The surface that the nanobody covered on ACR, a bacterial protein, comprised a short helix, neighbouring loops and parts of several strands.

Target sequence: MKLINITNGAVLANMVQIADDFKTRLKGLIGRGGLKSDEALIIRPCKSVHTCFMRFPIDVIFLNEDLYILRIIENIQPYRFSPIVAGSRMVIEMPAGRLAATLTGVGHRIKLL

Starting nanobody: QVQLQESGGGLVQPGGSLRLSCAASGFEGYISEMGWFRQAPGKEREFVAASDRKGNITNYADSVKGRFTISTDNAKNTVYLQMNSLNSGDTAVYYCAARMRSYKQTSLWQYKIYWGQGTQVTVSS

Predicted complex (target, then binder):
């Protein structure tokens, strides 16, 4: 499964995991030592995230139901909280630096293949 | 009003080289990253290369690795793309893009992307 920025054609990830049940959404990336460079975690539904008990920083995008990026938070360090993002239906977590490296911005549209 | 001015496109023979430039002006925040995208006729826009302000972090599409080099002149807010070993698959309009950050902590416009007009690169035998 690939995660693609269809606004600019950049590939965001080649290995995508989905957290869409209660236990996986709650756990997220807790207990992991990192994300591989082409890895992403989708959390849905989701309007806010925290990084408590995480061991590495991440990039995060908040998406509406049409997969447009509403908000970006880059390089979130462990033990931080995001605001609640109105209209967000899901969140995608990626290695820190991924959004900068692909010139991904607010208003871009994402596709899962 | 942000403006991205591309230059350096043109006609070149296979195996040749071109150097693209893109200068940014008219911005109120700062540019965190600049990059290049391209679009061939009848195809979707594709990523080519990106760099941060200092050139310390770069990213390239697989199709151009080893042939293209992105570089920056931070003092001029300018990004360059050195394109070597060009082939017919590189024929496209090349667009400069800039990723803006705001000094104000407004979440909505913090990561806006601006595009240039495009410059044509044609590789023909």
């Amino acid at each position: 499964m690939k995660l693609i920025n269809i606004t600019n054609g950049a590939v965001l990830a080649n290995m995508v995991q989905i957290a869409d049940d209660f236990k996986t959404r709650l756990k997220g990336l807790i207990g992991r030592g990192g994300l591989k460079s082409d890895e992403a975690l989708i959390i849905r539904p989701c309007k806010s995230v925290h990084t408590c008990f995480m061991r590495f920083p991440i990039d995060v995008i908040f998406l509406n139901e049409d997969l447009y990026i509403l908000r970006i938070i880059e390089n979130i360090q462990p033990y931080r909280f995001s605001p609640i993002v109105a209209g967000s239906r899901m969140v995608i977590e990626m290695p820190a630096g991924r959004l900068a490296a692909t010139l991904t911005g607010v208003g871009h549209r994402i596709k899962l293949l | 009003q942000v403006q991205l001015q591309e230059s350096g496109g043109g006609l070149v023979q296979p195996g040749g080289s071109l150097r693209l430039s893109c200068a940014a002006s008219g911005f109120e925040g700062y540019i965190s990253e600049m990059g290049w995208f391209r679009q061939a006729p009848g195809k979707e826009r594709e990523f080519v290369a990106a760099s941060d302000r200092k050139g310390n972090i770069t990213n390239y599409a697989d199709s151009v690795k080893g042939r293209f080099t992105i570089s920056t002149d931070n003092a001029k807010n300018t990004v360059y793309l050195q394109m070597n070993s060009l082939n017919s698959g590189d024929t496209a309009v090349y667009y400069c893009a800039a990723r803006m950050r705001s000094y104000k902590q407004t979440s909505l416009w913090q990561y806006k992307i601006y595009w240039g007009q495009g410059t044509q690169v044609t590789v023909s035998s």

All structures, and every gain, loss or tie described here, were estimated by computation rather than measured. Residues are numbered sequentially along each chain, not by an antibody scheme. Every substitution was in the binder, and each candidate was built from and compared with the incumbent, the best design so far.

## Candidate 1

Asn59 to Gln, Arg99 to Leu, Tyr111 to Ala and Ile113 to Leu were expected to hurt greatly, leaving the starting design as incumbent. No reliable complex emerged. In CDR3, the binder's Arg99 had formed a salt bridge with target Glu74, and its Tyr111 had rested against that residue. Leucine has no charge and alanine no ring, so either loss may have mattered.

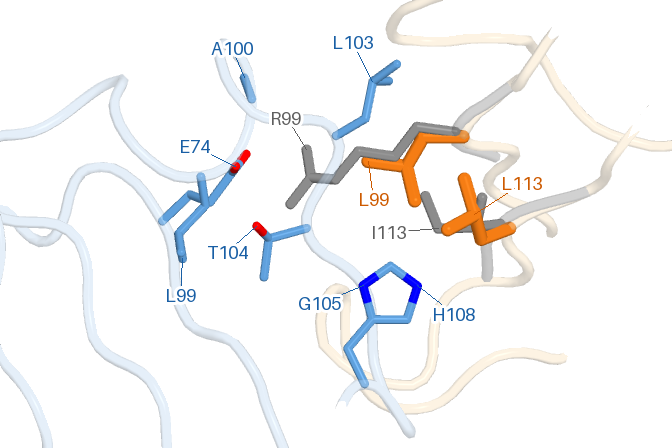
Arg99 to Leu and Ile113 to Leu, overlaid on the earlier pose near target Glu74, Leu103 and His108, with old side chains gray, new ones orange and target residues blue. Dashes in these pictures mark polar contacts in a single prediction; the text follows the consensus of the predictions, so the two can differ.

## Candidate 2

Glu33 to Ser and Trp109 to Gly were expected to help greatly, and this pair became the incumbent. In CDR1, glutamate had merely leaned on target Ala100, whereas serine also hydrogen-bonded to its backbone. Neither residue at binder position 109 made steady contact. A small hydroxyl group plausibly let the binder sit closer to the helix, where it gained contacts with target Leu99 and Ala101, but the glycine may have contributed too.

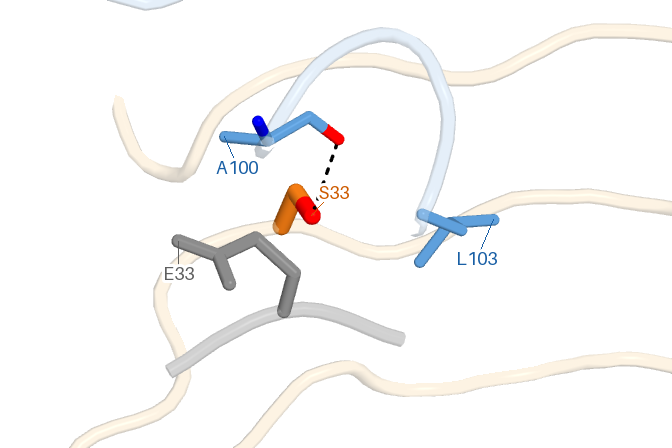
Glu33 to Ser beside target Ala100 and Leu103.

## Candidate 3

With Gln110 to Asp and Ile113 to Tyr, little change was expected, and the incumbent stayed. The tyrosine exchanged isoleucine's contact with target Leu103 for one with target His108 and a hydrogen bond to the Gly105 backbone. The aspartate lost glutamine's faint contacts, and packing elsewhere thinned, perhaps cancelling any gain.

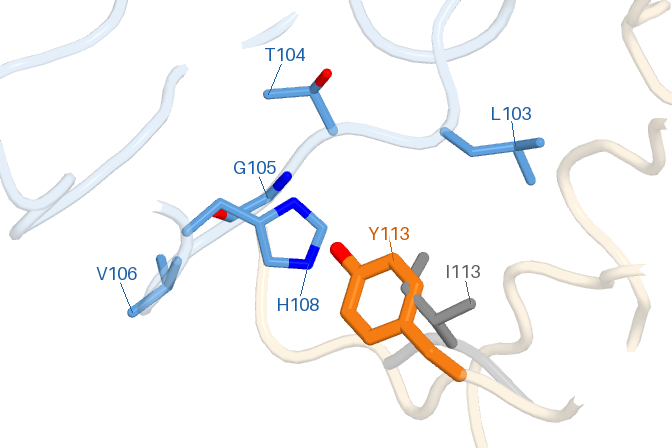
Ile113 to Tyr near target Leu103, Gly105 and His108.

## Candidate 4

Ile57 to Val with Ile113 to Tyr was expected to make no real difference and was not kept. Valine, in CDR2, lay against target Gly97 as isoleucine had, suggesting that the extra carbon was dispensable. The tyrosine again reached target Gly105 and His108 without a net benefit.

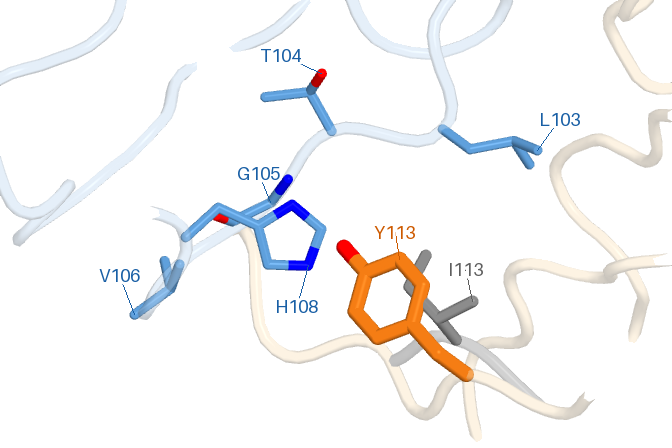
Ile113 to Tyr with target Gly105, Val106 and His108.

## Candidate 5

Ser33 to Lys, Gly35 to Pro, Ala50 to Ile and Tyr111 to Phe were expected to hurt badly and were discarded. The complex could not be modelled with confidence. The binder's Ser33 and Ala50 had sat against the target helix, where larger groups might not fit, and phenylalanine lacks the hydroxyl with which tyrosine could bond to target Glu74.

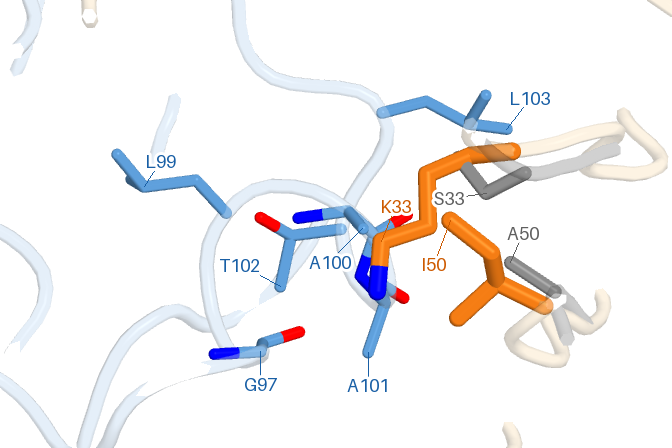
Ala50 to Ile and Ser33 to Lys, overlaid on the earlier pose near target Ala100, Ala101 and Leu103.

## Candidate 6

The expected effect of Ser107 to His and Ile113 to Tyr was neutral, so the incumbent remained. Binder position 107 had no stable contact before or after. The tyrosine once more engaged target Gly105 and His108, while it and the binder's Ala50 both lacked the earlier packing on target Leu103.

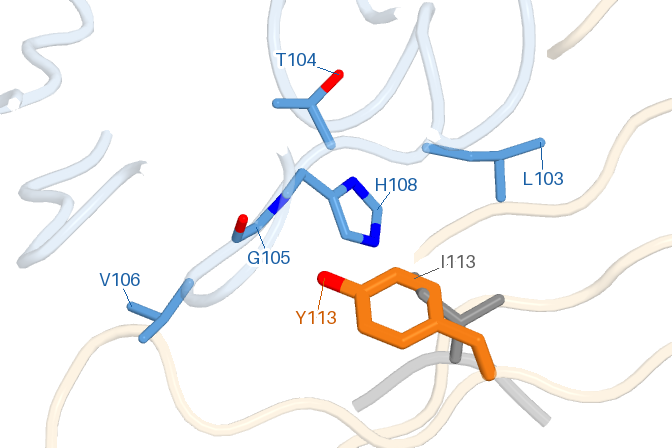
Ile113 to Tyr among target Leu103, Thr104, Gly105 and His108.

## Candidate 7

Gln110 to Ile and Ile113 to Ser were expected to hurt and were dropped. The new isoleucine only grazed target Val106. Serine hydrogen-bonded to the backbone of target Leu103 but no longer packed against that residue, suggesting that a polar bond did not repay the lost hydrophobic cover.

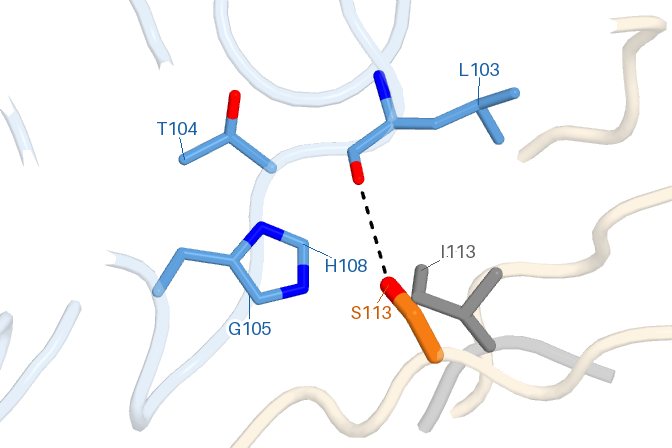
Ile113 to Ser beside target Leu103 and Gly105.

## Candidate 8

Ser32 to Tyr and Asn59 to Leu were expected to hurt severely and were not retained. No dependable pose was found. The binder's Asn59 had hydrogen-bonded to the backbone of target Ala101, which a leucine side chain cannot do. Tyrosine also added bulk where serine had just brushed target Ala100.

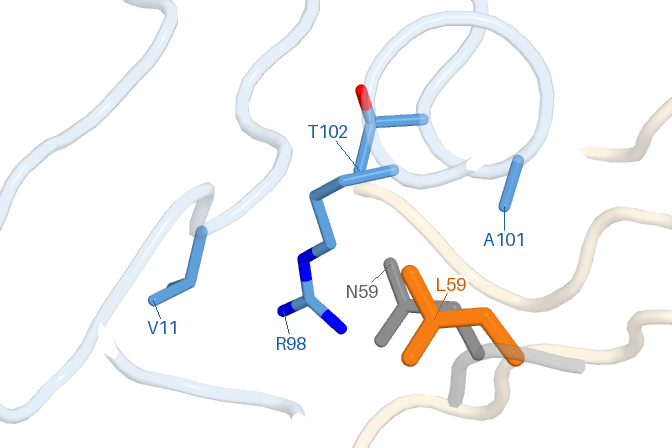
Asn59 to Leu near target Arg98, Ala101 and Thr102.

## Candidate 9

Together, Ser33 to Tyr and Arg99 to Gly were expected to hurt greatly, and the incumbent stood. The binder's placement became uncertain. Its arginine had paired with target Glu74, bonded to the Thr104 backbone and lain along the helix. Glycine offers no side chain for these jobs, while tyrosine may have crowded target Ala100.

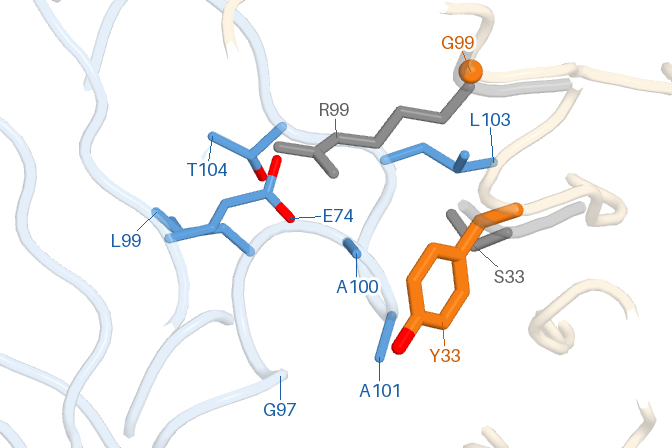
Arg99 to Gly and Ser33 to Tyr near target Glu74, Ala100 and Thr104.

## Candidate 10

Gly29 to Ser, Asp52 to Asn, Ser107 to His and Ile113 to Tyr were expected to help, and all four passed into a new incumbent. The tyrosine now packed against both target Leu103 and His108 and hydrogen-bonded to the backbones of Leu103 and Gly105. The binder's Gly109 gained a backbone bond with target Val106, and its Asn59 bonded to target Arg98.

Candidate 6 had carried the last two substitutions without benefit, so Ser29, Asn52 or both apparently made the difference. Their own contacts did not explain how: Ser29 had none that lasted, and Asn52 only skimmed target Ala100.

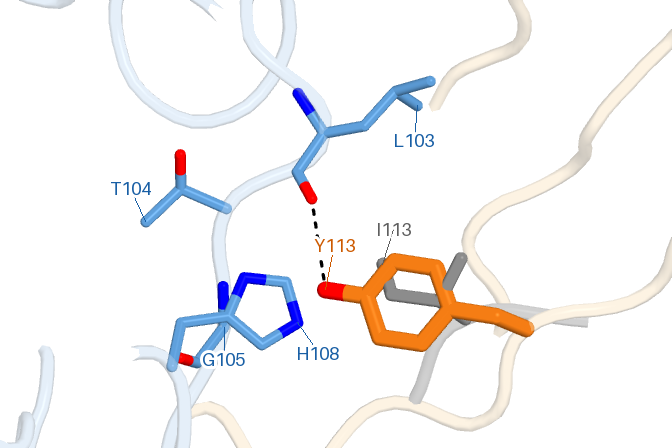
Ile113 to Tyr with target Leu103, Gly105 and His108.

## Candidate 11

Ser32 to Arg, Ser33 to Tyr, Met34 to Ile and Tyr113 to Leu were expected to hurt heavily and were set aside. Modelling gave no trustworthy arrangement. Two large side chains replaced serines near target Ala100, and leucine could not reproduce tyrosine's hydroxyl bonding, but the causes could not be separated.

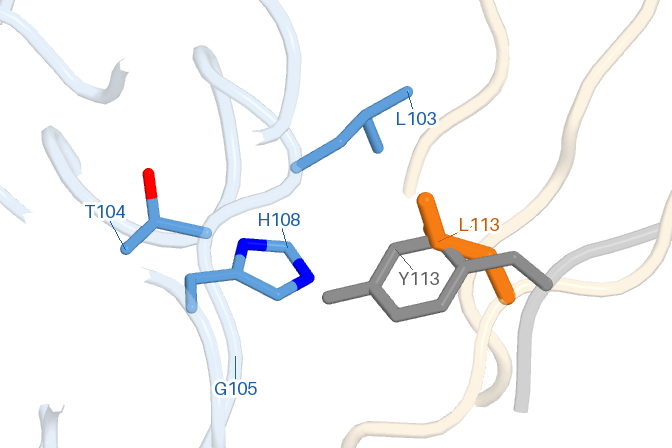
Tyr113 to Leu near target Leu103, Gly105 and His108.

## Candidate 12

Ser33 to Gly, Leu108 to Pro, Tyr111 to Val and Tyr113 to Asn were expected to hurt greatly, so the incumbent was unchanged. Glycine lost the hydrogen bond to target Ala100, valine lost the one to target Glu74, and asparagine kept only a bond to the target's Leu103 backbone. Proline, like the leucine before it, hardly met the target. Shrinking these side chains probably removed more than the new contacts elsewhere supplied.

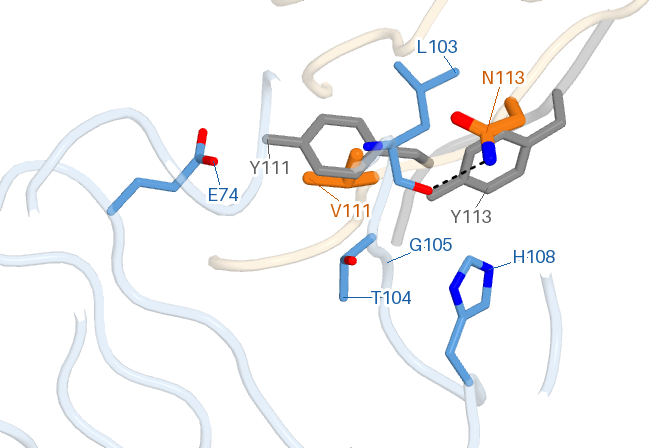
Tyr113 to Asn and Tyr111 to Val near target Glu74, Leu103 and His108.

## Candidate 13

Ala50 to Asn, Ser51 to Gly, Asn52 to Arg and Arg99 to Asn were expected to hurt sharply and went no further. No convincing complex was predicted. Asparagine at binder position 99 is too short and uncharged to replace the salt bridge with target Glu74. At position 50, it put a polar group where alanine had met target Ala101 and Leu103, another possible cost.

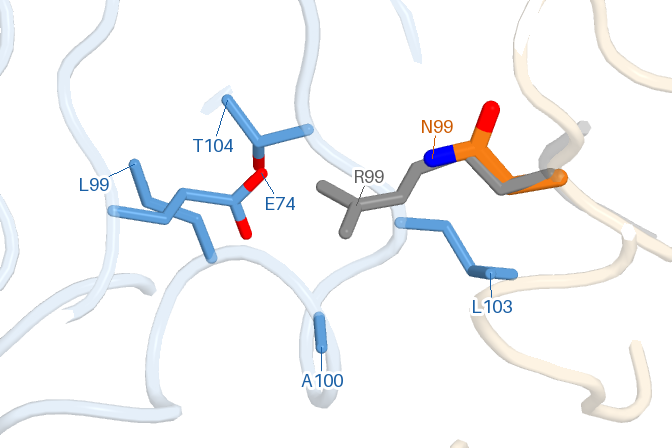
Arg99 to Asn, overlaid on the earlier pose near target Glu74, Leu103 and Thr104.

## Candidate 14

Ser33 to Thr, Ile57 to Arg, Asn59 to Ala and Tyr113 to Phe were expected to hurt a great deal and were rejected. The pose was unresolved. Alanine could not keep the hydrogen bond to target Arg98, and phenylalanine lacked tyrosine's hydroxyl. The new arginine may also have been repelled by target Arg98, so the mild change to threonine could not be judged alone.

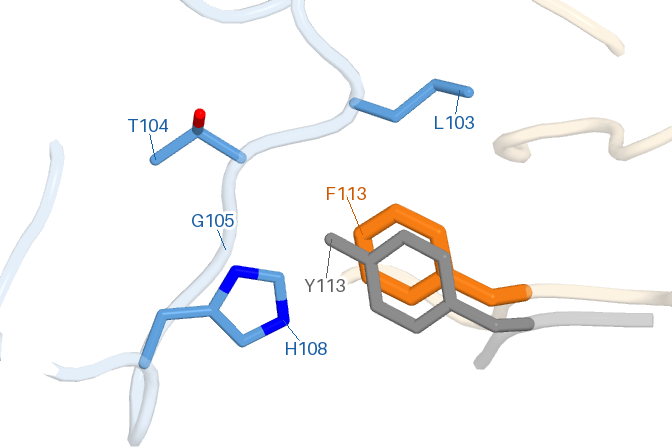
Tyr113 to Phe beside target Leu103, Gly105 and His108.

## Candidate 15

Ser33 to Glu, Ala50 to Leu, Thr58 to Asp and Asn59 to Arg were expected to hurt markedly, and the incumbent held. No secure pose remained. Arginine brought positive charge to the position that had bonded to target Arg98, and leucine may have crowded target Ala101. Glutamate restored the starting residue, which had not bonded to the target's Ala100 backbone.

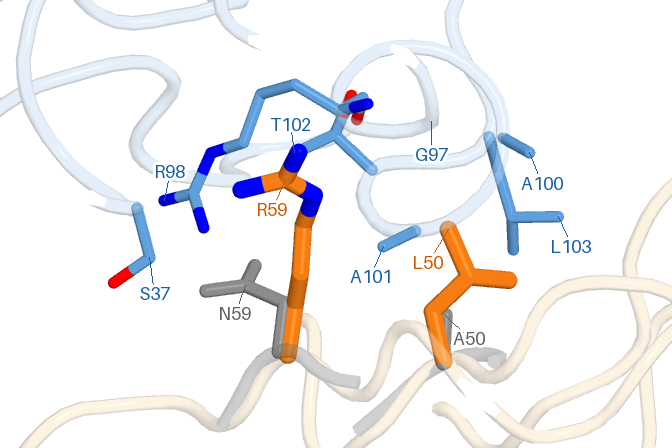
Asn59 to Arg and Ala50 to Leu, overlaid on the earlier pose near target Arg98, Ala101 and Leu103.

## Candidate 16

Met34 to Leu and Ile57 to Tyr were expected neither to help nor to hurt, and were not adopted. Leucine, like methionine, scarcely reached target Leu103. Tyrosine kept the contact with target Gly97 and added Ala96, suggesting that this edge had room for a ring but little to gain from one.

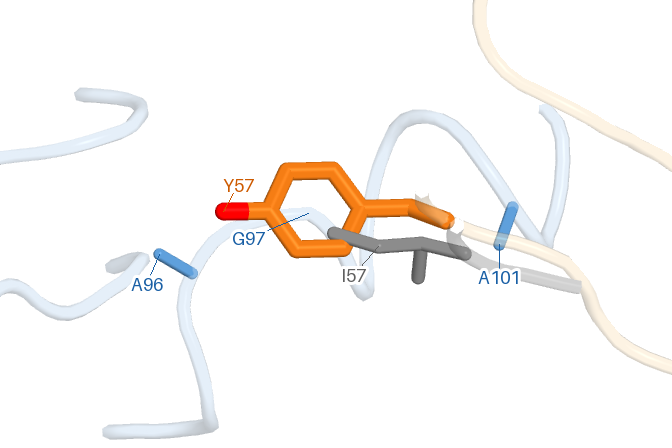
Ile57 to Tyr beside target Ala96 and Gly97.

## Candidate 17

Ser33 to Tyr with Tyr111 to Asn was expected to hurt substantially and was abandoned. The binder found no confident placement. A ring replaced the small serine against target Ala100, while the shorter asparagine probably could not reach target Glu74.

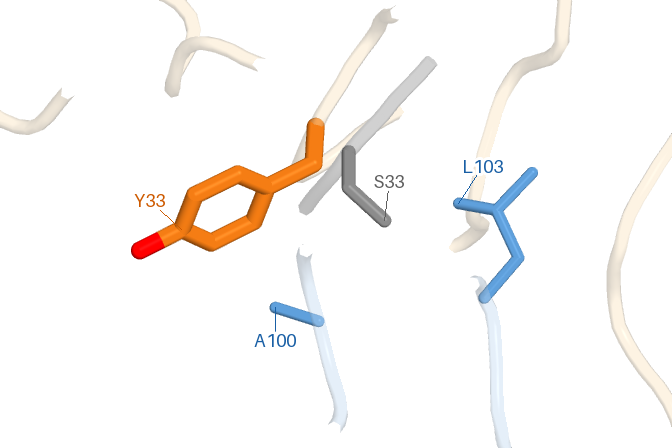
Ser33 to Tyr near target Ala100 and Leu103.

## Candidate 18

Asn59 to Thr and Tyr113 to Val were expected to hurt, leaving the incumbent in place. Threonine preserved the hydrogen bond to target Arg98 and added one to the Ala101 backbone. Valine, however, lost both of tyrosine's backbone bonds and its contact with target His108, and CDR3 also lost contacts with target Val106. That made valine the likelier cause.

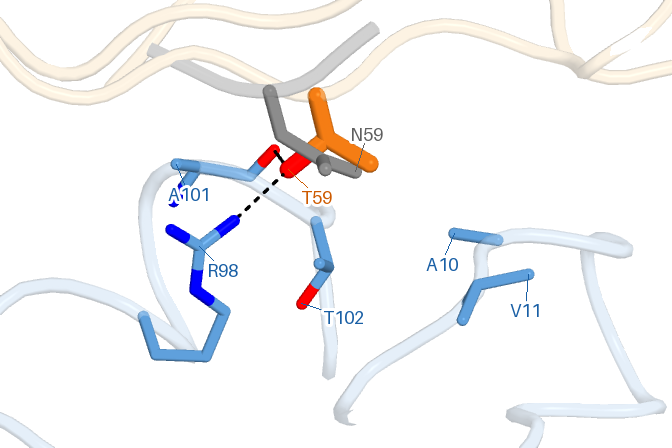
Asn59 to Thr near target Arg98, Ala101 and Thr102.

## What the predictions favored

Candidate 10 was the best design overall and was expected to be a large improvement on the start. It combined its own four substitutions with Glu33 to Ser and Trp109 to Gly.

Final nanobody: QVQLQESGGGLVQPGGSLRLSCAASGFESYISSMGWFRQAPGKEREFVAASNRKGNITNYADSVKGRFTISTDNAKNTVYLQMNSLNSGDTAVYYCAARMRSYKQTHLGQYKYYWGQGTQVTVSS

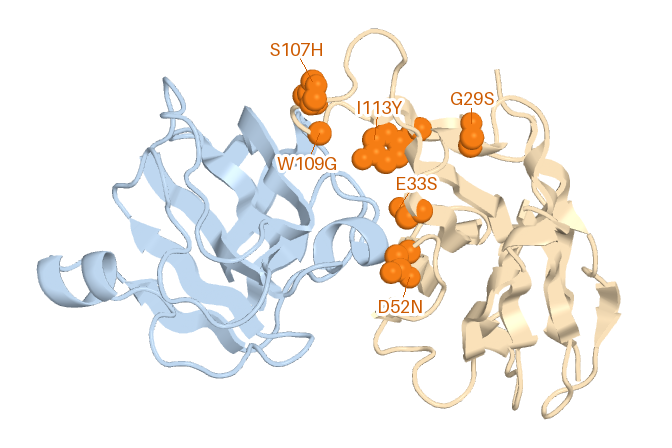
The whole final complex, with the target pale blue, the binder pale orange and side chains that differ from the start as orange spheres.

Against the target helix, the predictions favored small binder residues: Ser33 bonding to the Ala100 backbone, and Ala50 fitting against Ala101 and Leu103. Binder position 59 suited a compact polar group able to bond to target Arg98, while position 57 tolerated isoleucine, valine or tyrosine.

In CDR3, they favored the long, positive Arg99 and the hydroxyl-bearing Tyr111, both engaging target Glu74. The binder's Tyr113 combined packing with backbone bonding around target Leu103, Gly105 and His108, although it accompanied a gain only alongside Ser29 and Asn52. In the framework, Phe37 and Phe47 covered target Asn8, Ala10 and Leu103, and Asp62 paired with target Lys2; these were never varied.

Because substitutions always came in groups, the cautions remained inferences. The predictions disfavored bulk at binder positions 33 and 50, positive charge near target Arg98, smaller side chains at binder position 113, and loss of either partner of target Glu74.